# Designing a minibinder for a MYND-type domain-containing protein

The target is a MYND-type domain-containing protein from Agaricomycetes.

Target sequence: MSKPNECPHQTGPDPSVKDGDIVCSCQIPPAPLADRRHPESDPSRRGQKNYAQCQFCFKSKLDGVTLKKCSSCHLDEYCSRECQKNAWPRHKALCKRNTTAQQIGKGIPFSEGMWPFFRKHRPTIANCALAALDLVADRTRYLRFVLVIELYPRPESRRVETSFYVADAKVIPVEELDVEAQGMIKPTLFENEEACSMGTALVLLRGNFAHGDTVSSMTGIAFNIYSLLGLVQRPGPPWKEVLKRMLNEGIVL

Starting binder sequence: MNIALIIFKTKLSDKELKILRSLGKNKKNFKFFLEYVYKKYLKPIGFKKYSKKERKQFVDKVYNEFFIKLQELVKENPDKDLKELIEILI

The two are predicted to dock like this:
Amino acid sequence: MSKPNECPHQTGPDPSVKDGDIVCSCQIPPAPLADRRHPESDPSRRGQKNYAQCQFCFKSKLDGVTLKKCSSCHLDEYCSRECQKNAWPRHKALCKRNTTAQQIGKGIPFSEGMWPFFRKHRPTIANCALAALDLVADRTRYLRFVLVIELYPRPESRRVETSFYVADAKVIPVEELDVEAQGMIKPTLFENEEACSMGTALVLLRGNFAHGDTVSSMTGIAFNIYSLLGLVQRPGPPWKEVLKRMLNEGIVL
Amino acid sequence: MNIALIIFKTKLSDKELKILRSLGKNKKNFKFFLEYVYKKYLKPIGFKKYSKKERKQFVDKVYNEFFIKLQELVKENPDKDLKELIEILI
């Protein structure tokens, strides 16, 4: 008997998944420019360096610091043990949730690519999240709303930045989240002069894979005064159009 | 001092005022906001960039004599227009 051929572009027979509800990568537009970097991507990688930043103090690779990832979840980075220790009360729940999501994803083809894809697009996702939550108009909205991004894998892609397709993105109220996720939204301490954060916008990444498998992870986008002023200085197209175009075309900042 | 207050009162856009309002009492974020104000409103009209020490002294003075008081008024008057609150302190 030949090896079961579970093509990533094909939903196999799974009685829990109806034909009308199936969304497979083969239904998603193919990755453009499969073999090369998009011409509109920033060759200096300034955005990526700026968002390669400590999640407590915002010092980044542009400031010349060395960053270390959390050894458990491998997502949040810190420039020092002191910053990591100071961030732990906020990070702990996110760390556990994302570690659990990684375990769930181990048996799901292409799921491990979701975080590299997110990290490639972090500057765009960060700016879009701040715009989507309308934080210039009302900073406190980060306490009441979350940005949800629906992702589908593109198995044919040869580049990380085009390895997923954004089918939709929407802002949802925090009360629509599960109770554990609601507990991850915490006020930022503004009275600590060493903490520059004005808040942390939560982004929920929903990966939709073959056979109706899903992997959901939550990440925080800490923001400061420069994040908000950047939105004021550069008004642009609606945030959803920017998000979908940049991520789906693989334009990296 | 008076040029910064004039800019806060008369030149800032509604979005910039909302950001100023949202800073709370964080001195570092206020310092960054003042740097933004200088670059956008003062540098183009030829104001000389002062030494690092002079800028620190200016930031400290505006923070202690104006900004802390403004943020106390914001907390006490969450629905009142920020320009009105600035006018009270002038």
């Amino acid at each position: 008997m030949s090896k079961p051929n579970e093509c990533p572009h094909q939903t196999g027979p799974d009685p829990s998944v109806k034909d009308g509800d199936i969304v497979c990568s083969c239904q998603i537009p193919p990755a453009p420019l499969a073999d090369r970097r998009h011409p509109e991507s920033d060759p200096s990688r300034r955005g990526q360096k700026n968002y390669a930043q400590c999640q407590f103090c915002f010092k980044s690779k542009l400031d010349g610091v060395t960053l270390k990832k959390c050894s458990s979840c491998h997502l949040d980075e810190y420039c020092s043990r002191e910053c990591q220790k100071n961030a732990w009360p906020r990070h702990k729940a996110l760390c556990k949730r994302n570690t659990t999501a990684q375990q769930i994803g181990k048996g799901i083809p292409f799921s491990e690519g979701m975080w590299p894809f997110f990290r490639k697009h972090r500057p765009t996702i960060a700016n879009c999240a701040l715009a989507a939550l309308d934080l210039v108009a009302d900073r406190t909205r980060y306490l009441r709303f979350v940005l949800v991004i629906e992702l589908y894998p593109r198995p044919e892609s040869r580049r990380v930045e085009t390895s997923f397709y954004v089918a939709d993105a929407k802002v949802i109220p925090v009360e629509e989240l599960d109770v554990e996720a609601q507990g991850m939204i915490k006020p930022t301490l503004f009275e600590n002069e060493e903490a520059c954060s004005m808040g942390t916008a939560l982004v929920l990444l929903r990966g939709n894979f073959a056979h109706g498998d899903t992997v959901s992870s939550m990440t925080g986008i800490a923001f400061n005064i420069y994040s908000l002023l950047g939105l004021v200085q550069r008004p642009g197209p609606p945030w959803k159009e920017v998000l979908k175009r940049m991520l789906n075309e693989g334009i990296v900042l | 001092m008076n040029i910064a207050l004039i800019i806060f009162k008369t030149k800032l856009s509604d979005k910039e005022l909302k950001i100023l309002r949202s800073l709370g009492k964080n001195k570092k974020n206020f310092k960054f906001f003042l740097e933004y104000v200088y670059k956008k409103y003062l540098k183009p009209i030829g104001f000389k960039k002062y030494s690092k020490k002079e800028r620190k002294q200016f930031v400290d003075k505006v923070y202690n004599e104006f900004f802390i008081k403004l943020q106390e008024l914001v907390k006490e008057n969450p629905d009142k227009d920020l320009k009105e609150l600035i006018e009270i302190l002038i």

Binding has not been measured, and every structure and outcome described here is a computed prediction.

## The contact faces of binder helices 2 and 3

The first candidate makes four replacements in the starting binder: K18Y, I19Y, K28V and N29I. Predicted binding is far weaker. In the parent, meaning the best design so far, binder Ile19 nestles among target Val136, Ile225, Leu228 and Leu229, while binder Lys18, Lys28 and Asn29 meet target Ala137, Cys196 and Ile225, respectively. The candidate cannot be placed reliably on the target. Tyrosine may be too bulky for position 19, but no single replacement can be blamed, and the parent stays.

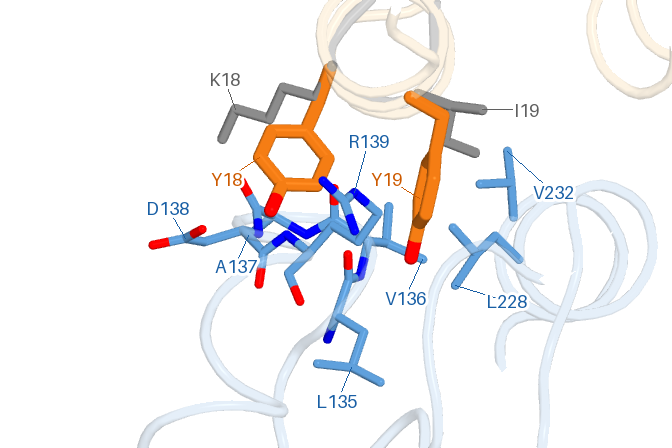
I19Y and K18Y laid onto the parent's pose, with old side chains in gray, new ones in orange and target residues, including Val136, Ala137 and Leu228, in blue. These views use one predicted model apiece and draw its polar contacts as dashes; the text goes by what most predictions agree on, which may be fewer bonds.

Combining S22I, K27E, N29F and Q71A greatly reduces predicted binding. The parent's Ser22 lies against target Arg139 and makes a backbone hydrogen bond with it. Binder Lys27 grazes target Glu193, Asn29 meets target Ile225, and Gln71 has no lasting contact. Crowding at positions 22 and 29 is plausible, as is repulsion between glutamates, but the candidate has no dependable pose in which to check either idea. It is discarded.

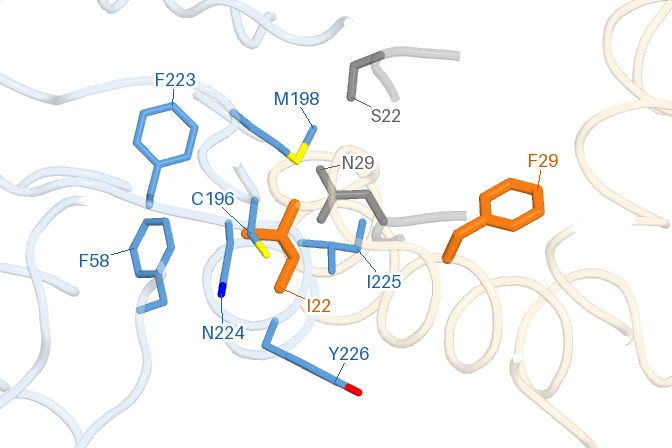
S22I and N29F superimposed on the parent's pose, with target Cys196, Met198, Ile225 and Tyr226.

With L23A, K27R, F32L and Y36W, predicted binding is much weaker. In the parent, Leu23 contacts target Met198 and Ile225, Phe32 covers target Ile225 and Tyr226, and Tyr36 rests on target Leu229 and Gln233. Shrinking two of these side chains while enlarging the third may spoil the fit, although the candidate's placement is too uncertain to tell. None of the four replacements is kept.

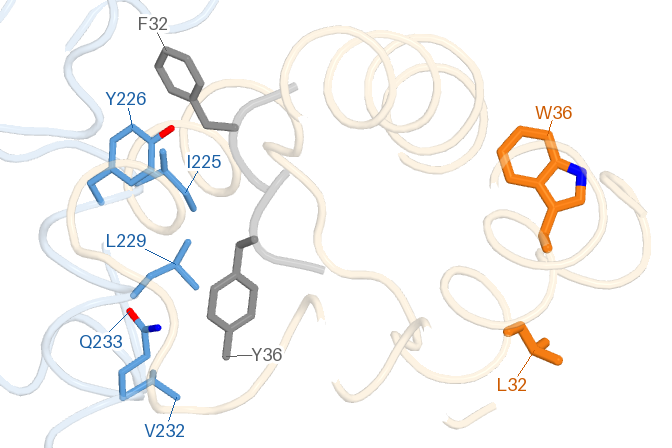
Y36W and F32L laid onto the parent's pose, near target Ile225, Tyr226, Leu229 and Gln233.

## Helix 2 beside target Val136 and Ala137

K15V alone reduces predicted binding sharply. The long side chain of binder Lys15 reaches target Val136 and Val232, whereas valine reaches only Val136. Binder Ile19 also loses its contact with target Ile225, suggesting that the short, branched replacement disturbs the seating of helix 2. The parent is retained.

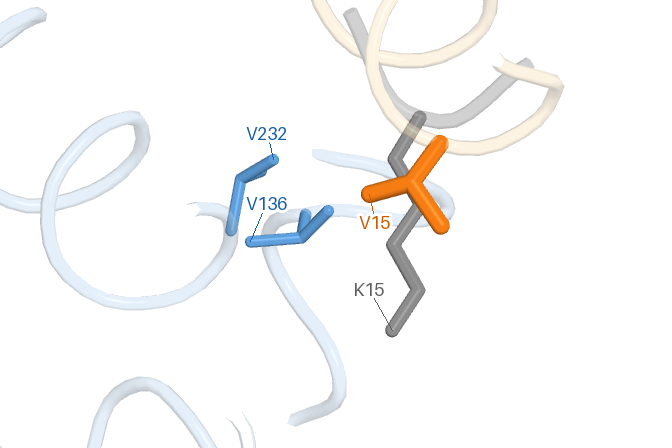
K15V beside target Val136 and Val232.

The next candidate carries K18N, and predicted binding is stronger. Lysine and asparagine both lie against target Ala137, so the contacts do not explain the gain. One possibility is that removing a positive charge near target Arg139 helps. This candidate becomes the parent.

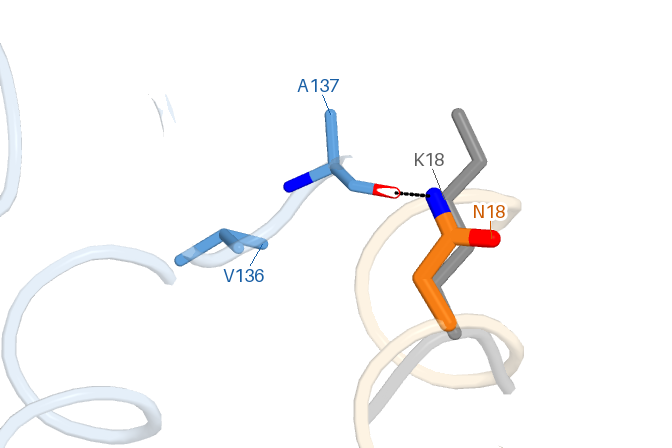
K18N beside target Val136 and Ala137.

## Helix 3 beside target Cys196, Ile225 and Tyr226

N29T leaves predicted binding essentially unchanged. Threonine meets target Ile225 just as asparagine does, while binder Phe33 loses its contact with that residue. Any benefit from threonine's methyl group may be offset by this loss, and the parent keeps Asn29.

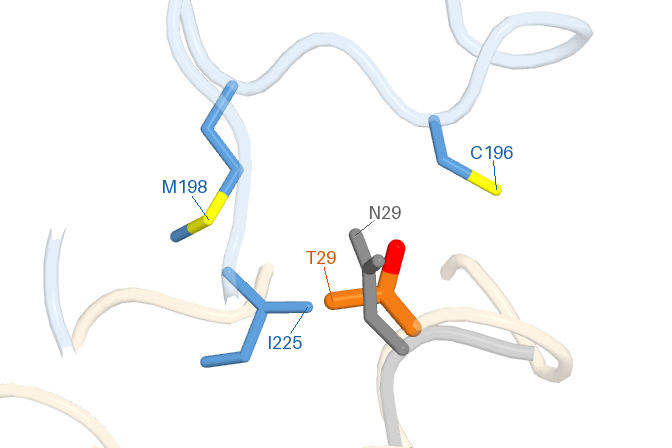
N29T with target Cys196, Met198 and Ile225.

After F32M, predicted binding is about the same. Methionine, flexible and nonpolar, takes over the ring's contacts with target Ile225 and Tyr226, so an aromatic side chain seems unnecessary here. Binder Glu35 gains a hydrogen bond to target Tyr226 without evident net benefit. The candidate is set aside.

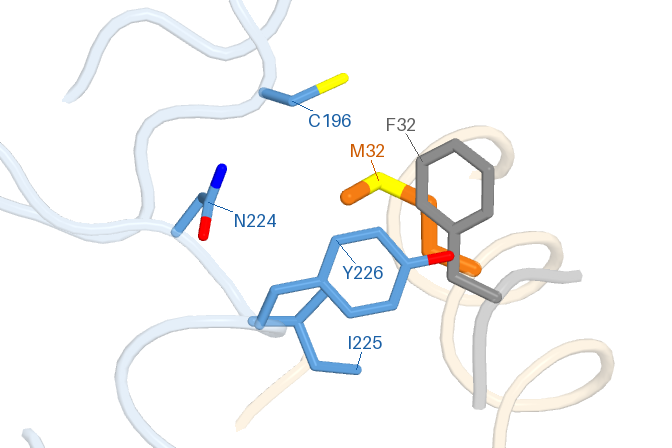
F32M with target Cys196, Asn224, Ile225 and Tyr226.

The replacement K28R makes no appreciable difference to predicted binding. Both side chains are long and positively charged, and both lie along Cys196 in a target loop. Lys28 remains in the parent.

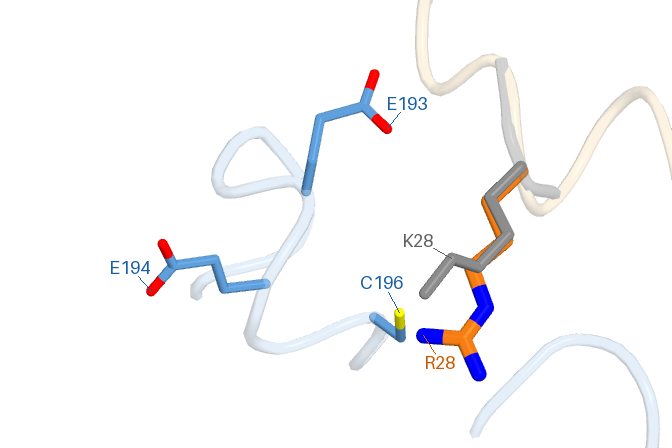
K28R near target Glu193, Glu194 and Cys196.

## The nonpolar surface around target Val136 and Ile225

A candidate combining K15G, L23I, F32M and F47Y has improved predicted binding. Binder Lys15, which in this parent contacts only target Val136, gives way to a glycine that skims Val136 and Val232. Binder Ile23 keeps leucine's contact with target Ile225 but loses Met198, and binder Met32 preserves the contacts with target Ile225 and Tyr226. Position 47, in a binder loop, has no steady contact before or after. The contacts offer no clear explanation, and the gain belongs to the set as a whole. All four replacements pass into the new parent.

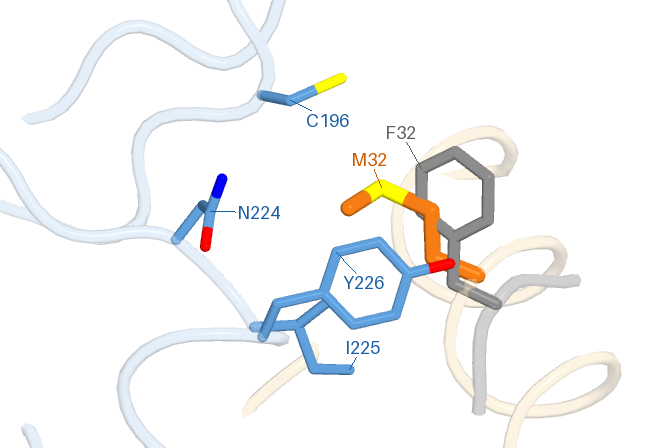
F32M in the combined candidate, with target Cys196, Asn224, Ile225 and Tyr226.

Introducing G15I weakens predicted binding. Isoleucine sits against target Val136 and Val232 more fully than glycine does, and binder Asn29 gains a contact with target Met198 and a hydrogen bond to the backbone of target Ile225. Added contacts evidently do not guarantee a better design. As with K15V, a side chain that branches close to the backbone may fit awkwardly here, and Gly15 stays.

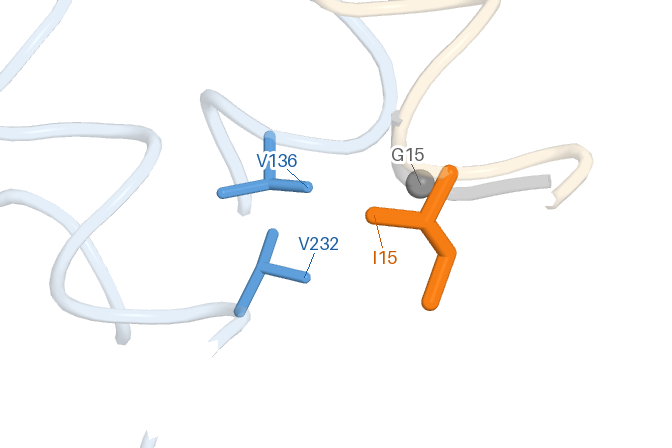
G15I beside target Val136 and Val232.

When N29T is tried in the current parent, predicted binding is improved. Here binder Asn29 only brushes target Cys196, Met198 and Ile225. Threonine settles against Ile225, and binder Met32 gains a contact with target Cys196. The same replacement is neutral in the earlier parent, where asparagine already meets Ile225, so its value appears to depend on the surrounding residues. Thr29 is carried forward.

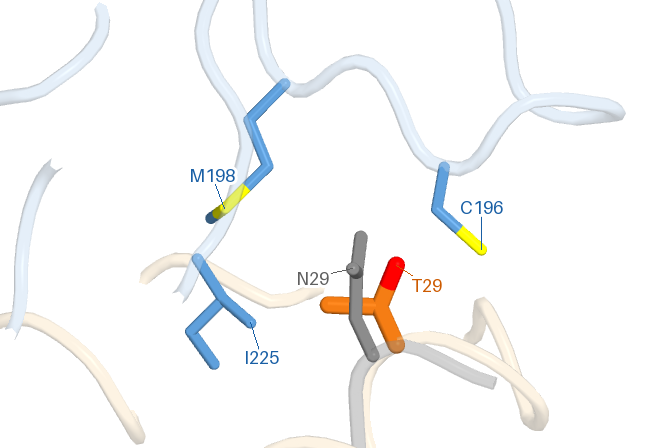
N29T in the current parent, with target Cys196, Met198 and Ile225.

Together, N26L, K28M, F33Y and Y36M leave predicted binding far weaker. The parent's Asn26 lightly touches target Glu193 and Cys196, and its Lys28 also meets Cys196. Binder Phe33 lies against target Ile225 and Leu229, with binder Tyr36 sharing Leu229. Adding a hydroxyl to one ring and removing the other could disrupt this nonpolar cluster, but no trustworthy pose emerges and the four effects cannot be separated. The parent stands.

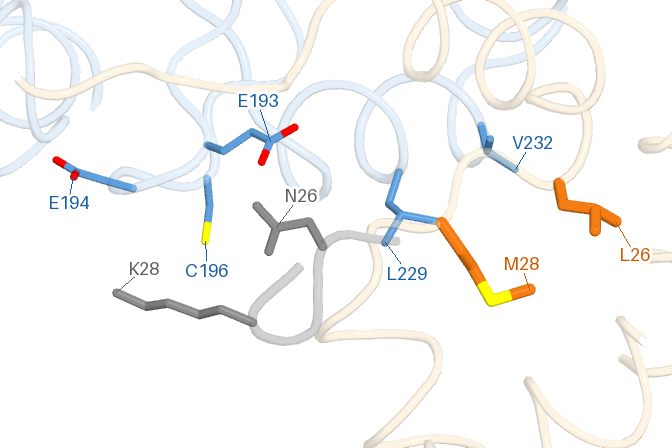
N26L and K28M overlaid on the parent's pose, with target residues including Glu193, Glu194 and Cys196.

I19N causes a large reduction in predicted binding. Asparagine retains contact with target Ile225 and Leu229 but loses Val136 and Leu228. Its polar amide probably gives up hydrogen bonds to water that these hydrocarbon side chains cannot replace. This single replacement isolates the importance of binder Ile19, which is kept.

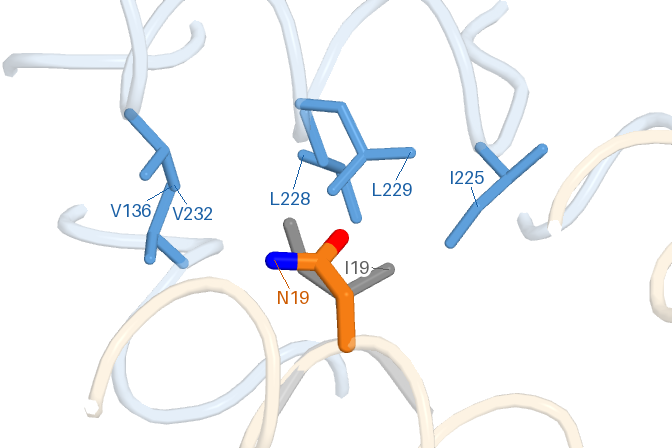
I19N among target Val136, Ile225, Leu228, Leu229 and Val232.

## The edges of the interface and the helix behind it

With I6K, predicted binding is about equal to the parent's. Position 6 lies in binder helix 1, where neither residue makes sustained contact with the target, which probably explains why a new charge matters so little. The replacement is not adopted.

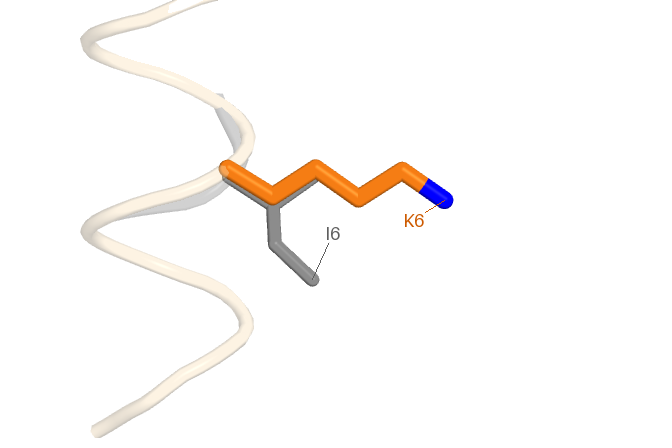
I6K, with no target residue close enough to be drawn.

The G15V candidate has weaker predicted binding. Valine makes fuller contact than glycine with target Val136 and Val232, but the backbone hydrogen bond between binder Met32 and target Tyr226 disappears. Each β-branched replacement at position 15 thus does worse than its parent and alters contacts elsewhere, perhaps by shifting the binder on the target. The parent keeps glycine.

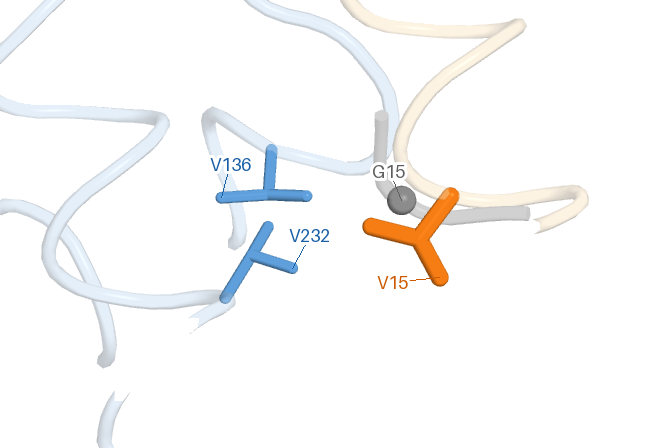
G15V beside target Val136 and Val232.

K28E reverses a charge, and predicted binding is effectively unchanged. Glutamate rests against target Cys196 as lysine and arginine do. Although target Glu193 and Glu194 belong to the same loop, charge seems to count for little at this binder position. Lys28 is retained.

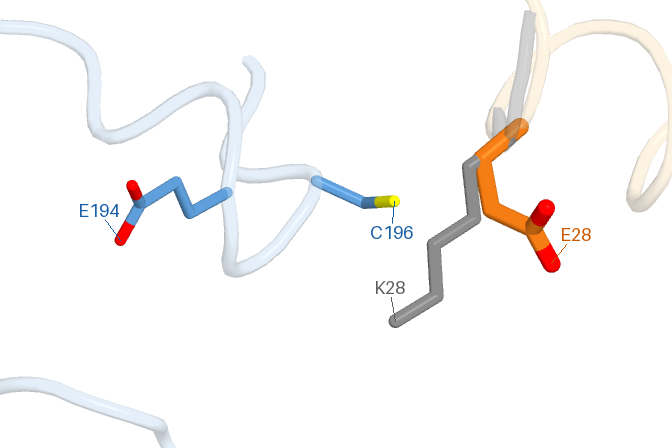
K28E near target Glu194 and Cys196.

Following Y36P, predicted binding is greatly reduced. Binder Tyr36 lies against target Leu229, whereas proline makes only glancing contact with target Tyr226, Leu229 and Gln233. Binder Met32 also loses its backbone hydrogen bond with target Tyr226. Proline lacks the amide hydrogen needed within a helix, so it may distort helix 3 as well as remove contact surface. The candidate is dropped.

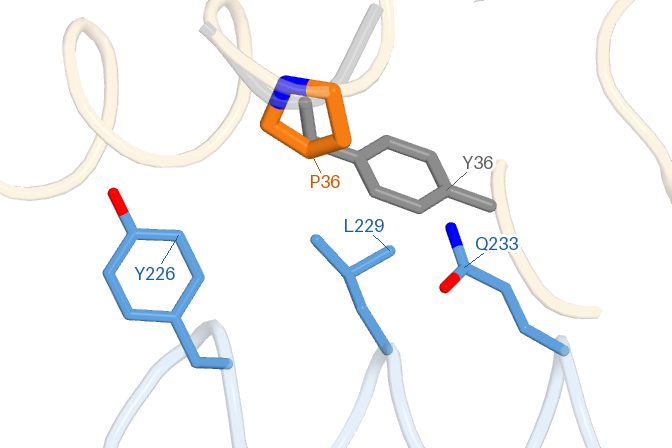
Y36P with target Tyr226, Leu229 and Gln233.

## The interface as a whole

The best design carries K15G, K18N, L23I, N29T, F32M and F47Y. Its predicted binding is far stronger than that of the starting binder, and its interface is modelled with confidence.

Final binder sequence: MNIALIIFKTKLSDGELNILRSIGKNKKTFKMFLEYVYKKYLKPIGYKKYSKKERKQFVDKVYNEFFIKLQELVKENPDKDLKELIEILI

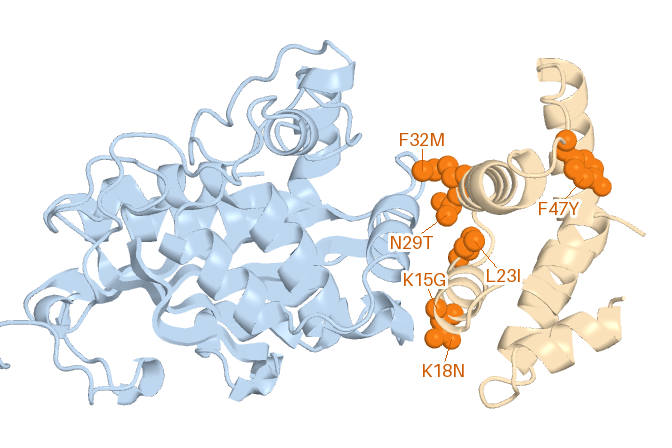
The final complex, with the target in pale blue, the binder in pale orange and side chains that differ from the start as orange spheres.

The predictions favor a binder that covers the nonpolar surface around target Ile225 and Leu229 with two helices. Helix 2 supplies hydrophobic side chains at Ile19 and Ile23, with the clearest evidence for Ile19. Beside them, binder Ser22 makes a backbone hydrogen bond with target Arg139, and neutral asparagine is preferred to lysine at position 18.

Helix 3 supplies Thr29, whose advantage depends on its context, a large nonpolar residue at position 32, and the rings of Phe33 and Tyr36 against target Leu229. Binder Glu35 adds a hydrogen bond to target Tyr226. Binder positions 22, 23, 33 and 35 are never varied alone, so their preferences are less certain, while position 28 accepts either charge.

The predictions disfavor polar asparagine at binder position 19, proline at position 36, and valine or isoleucine at position 15, where the best design has no side chain at all.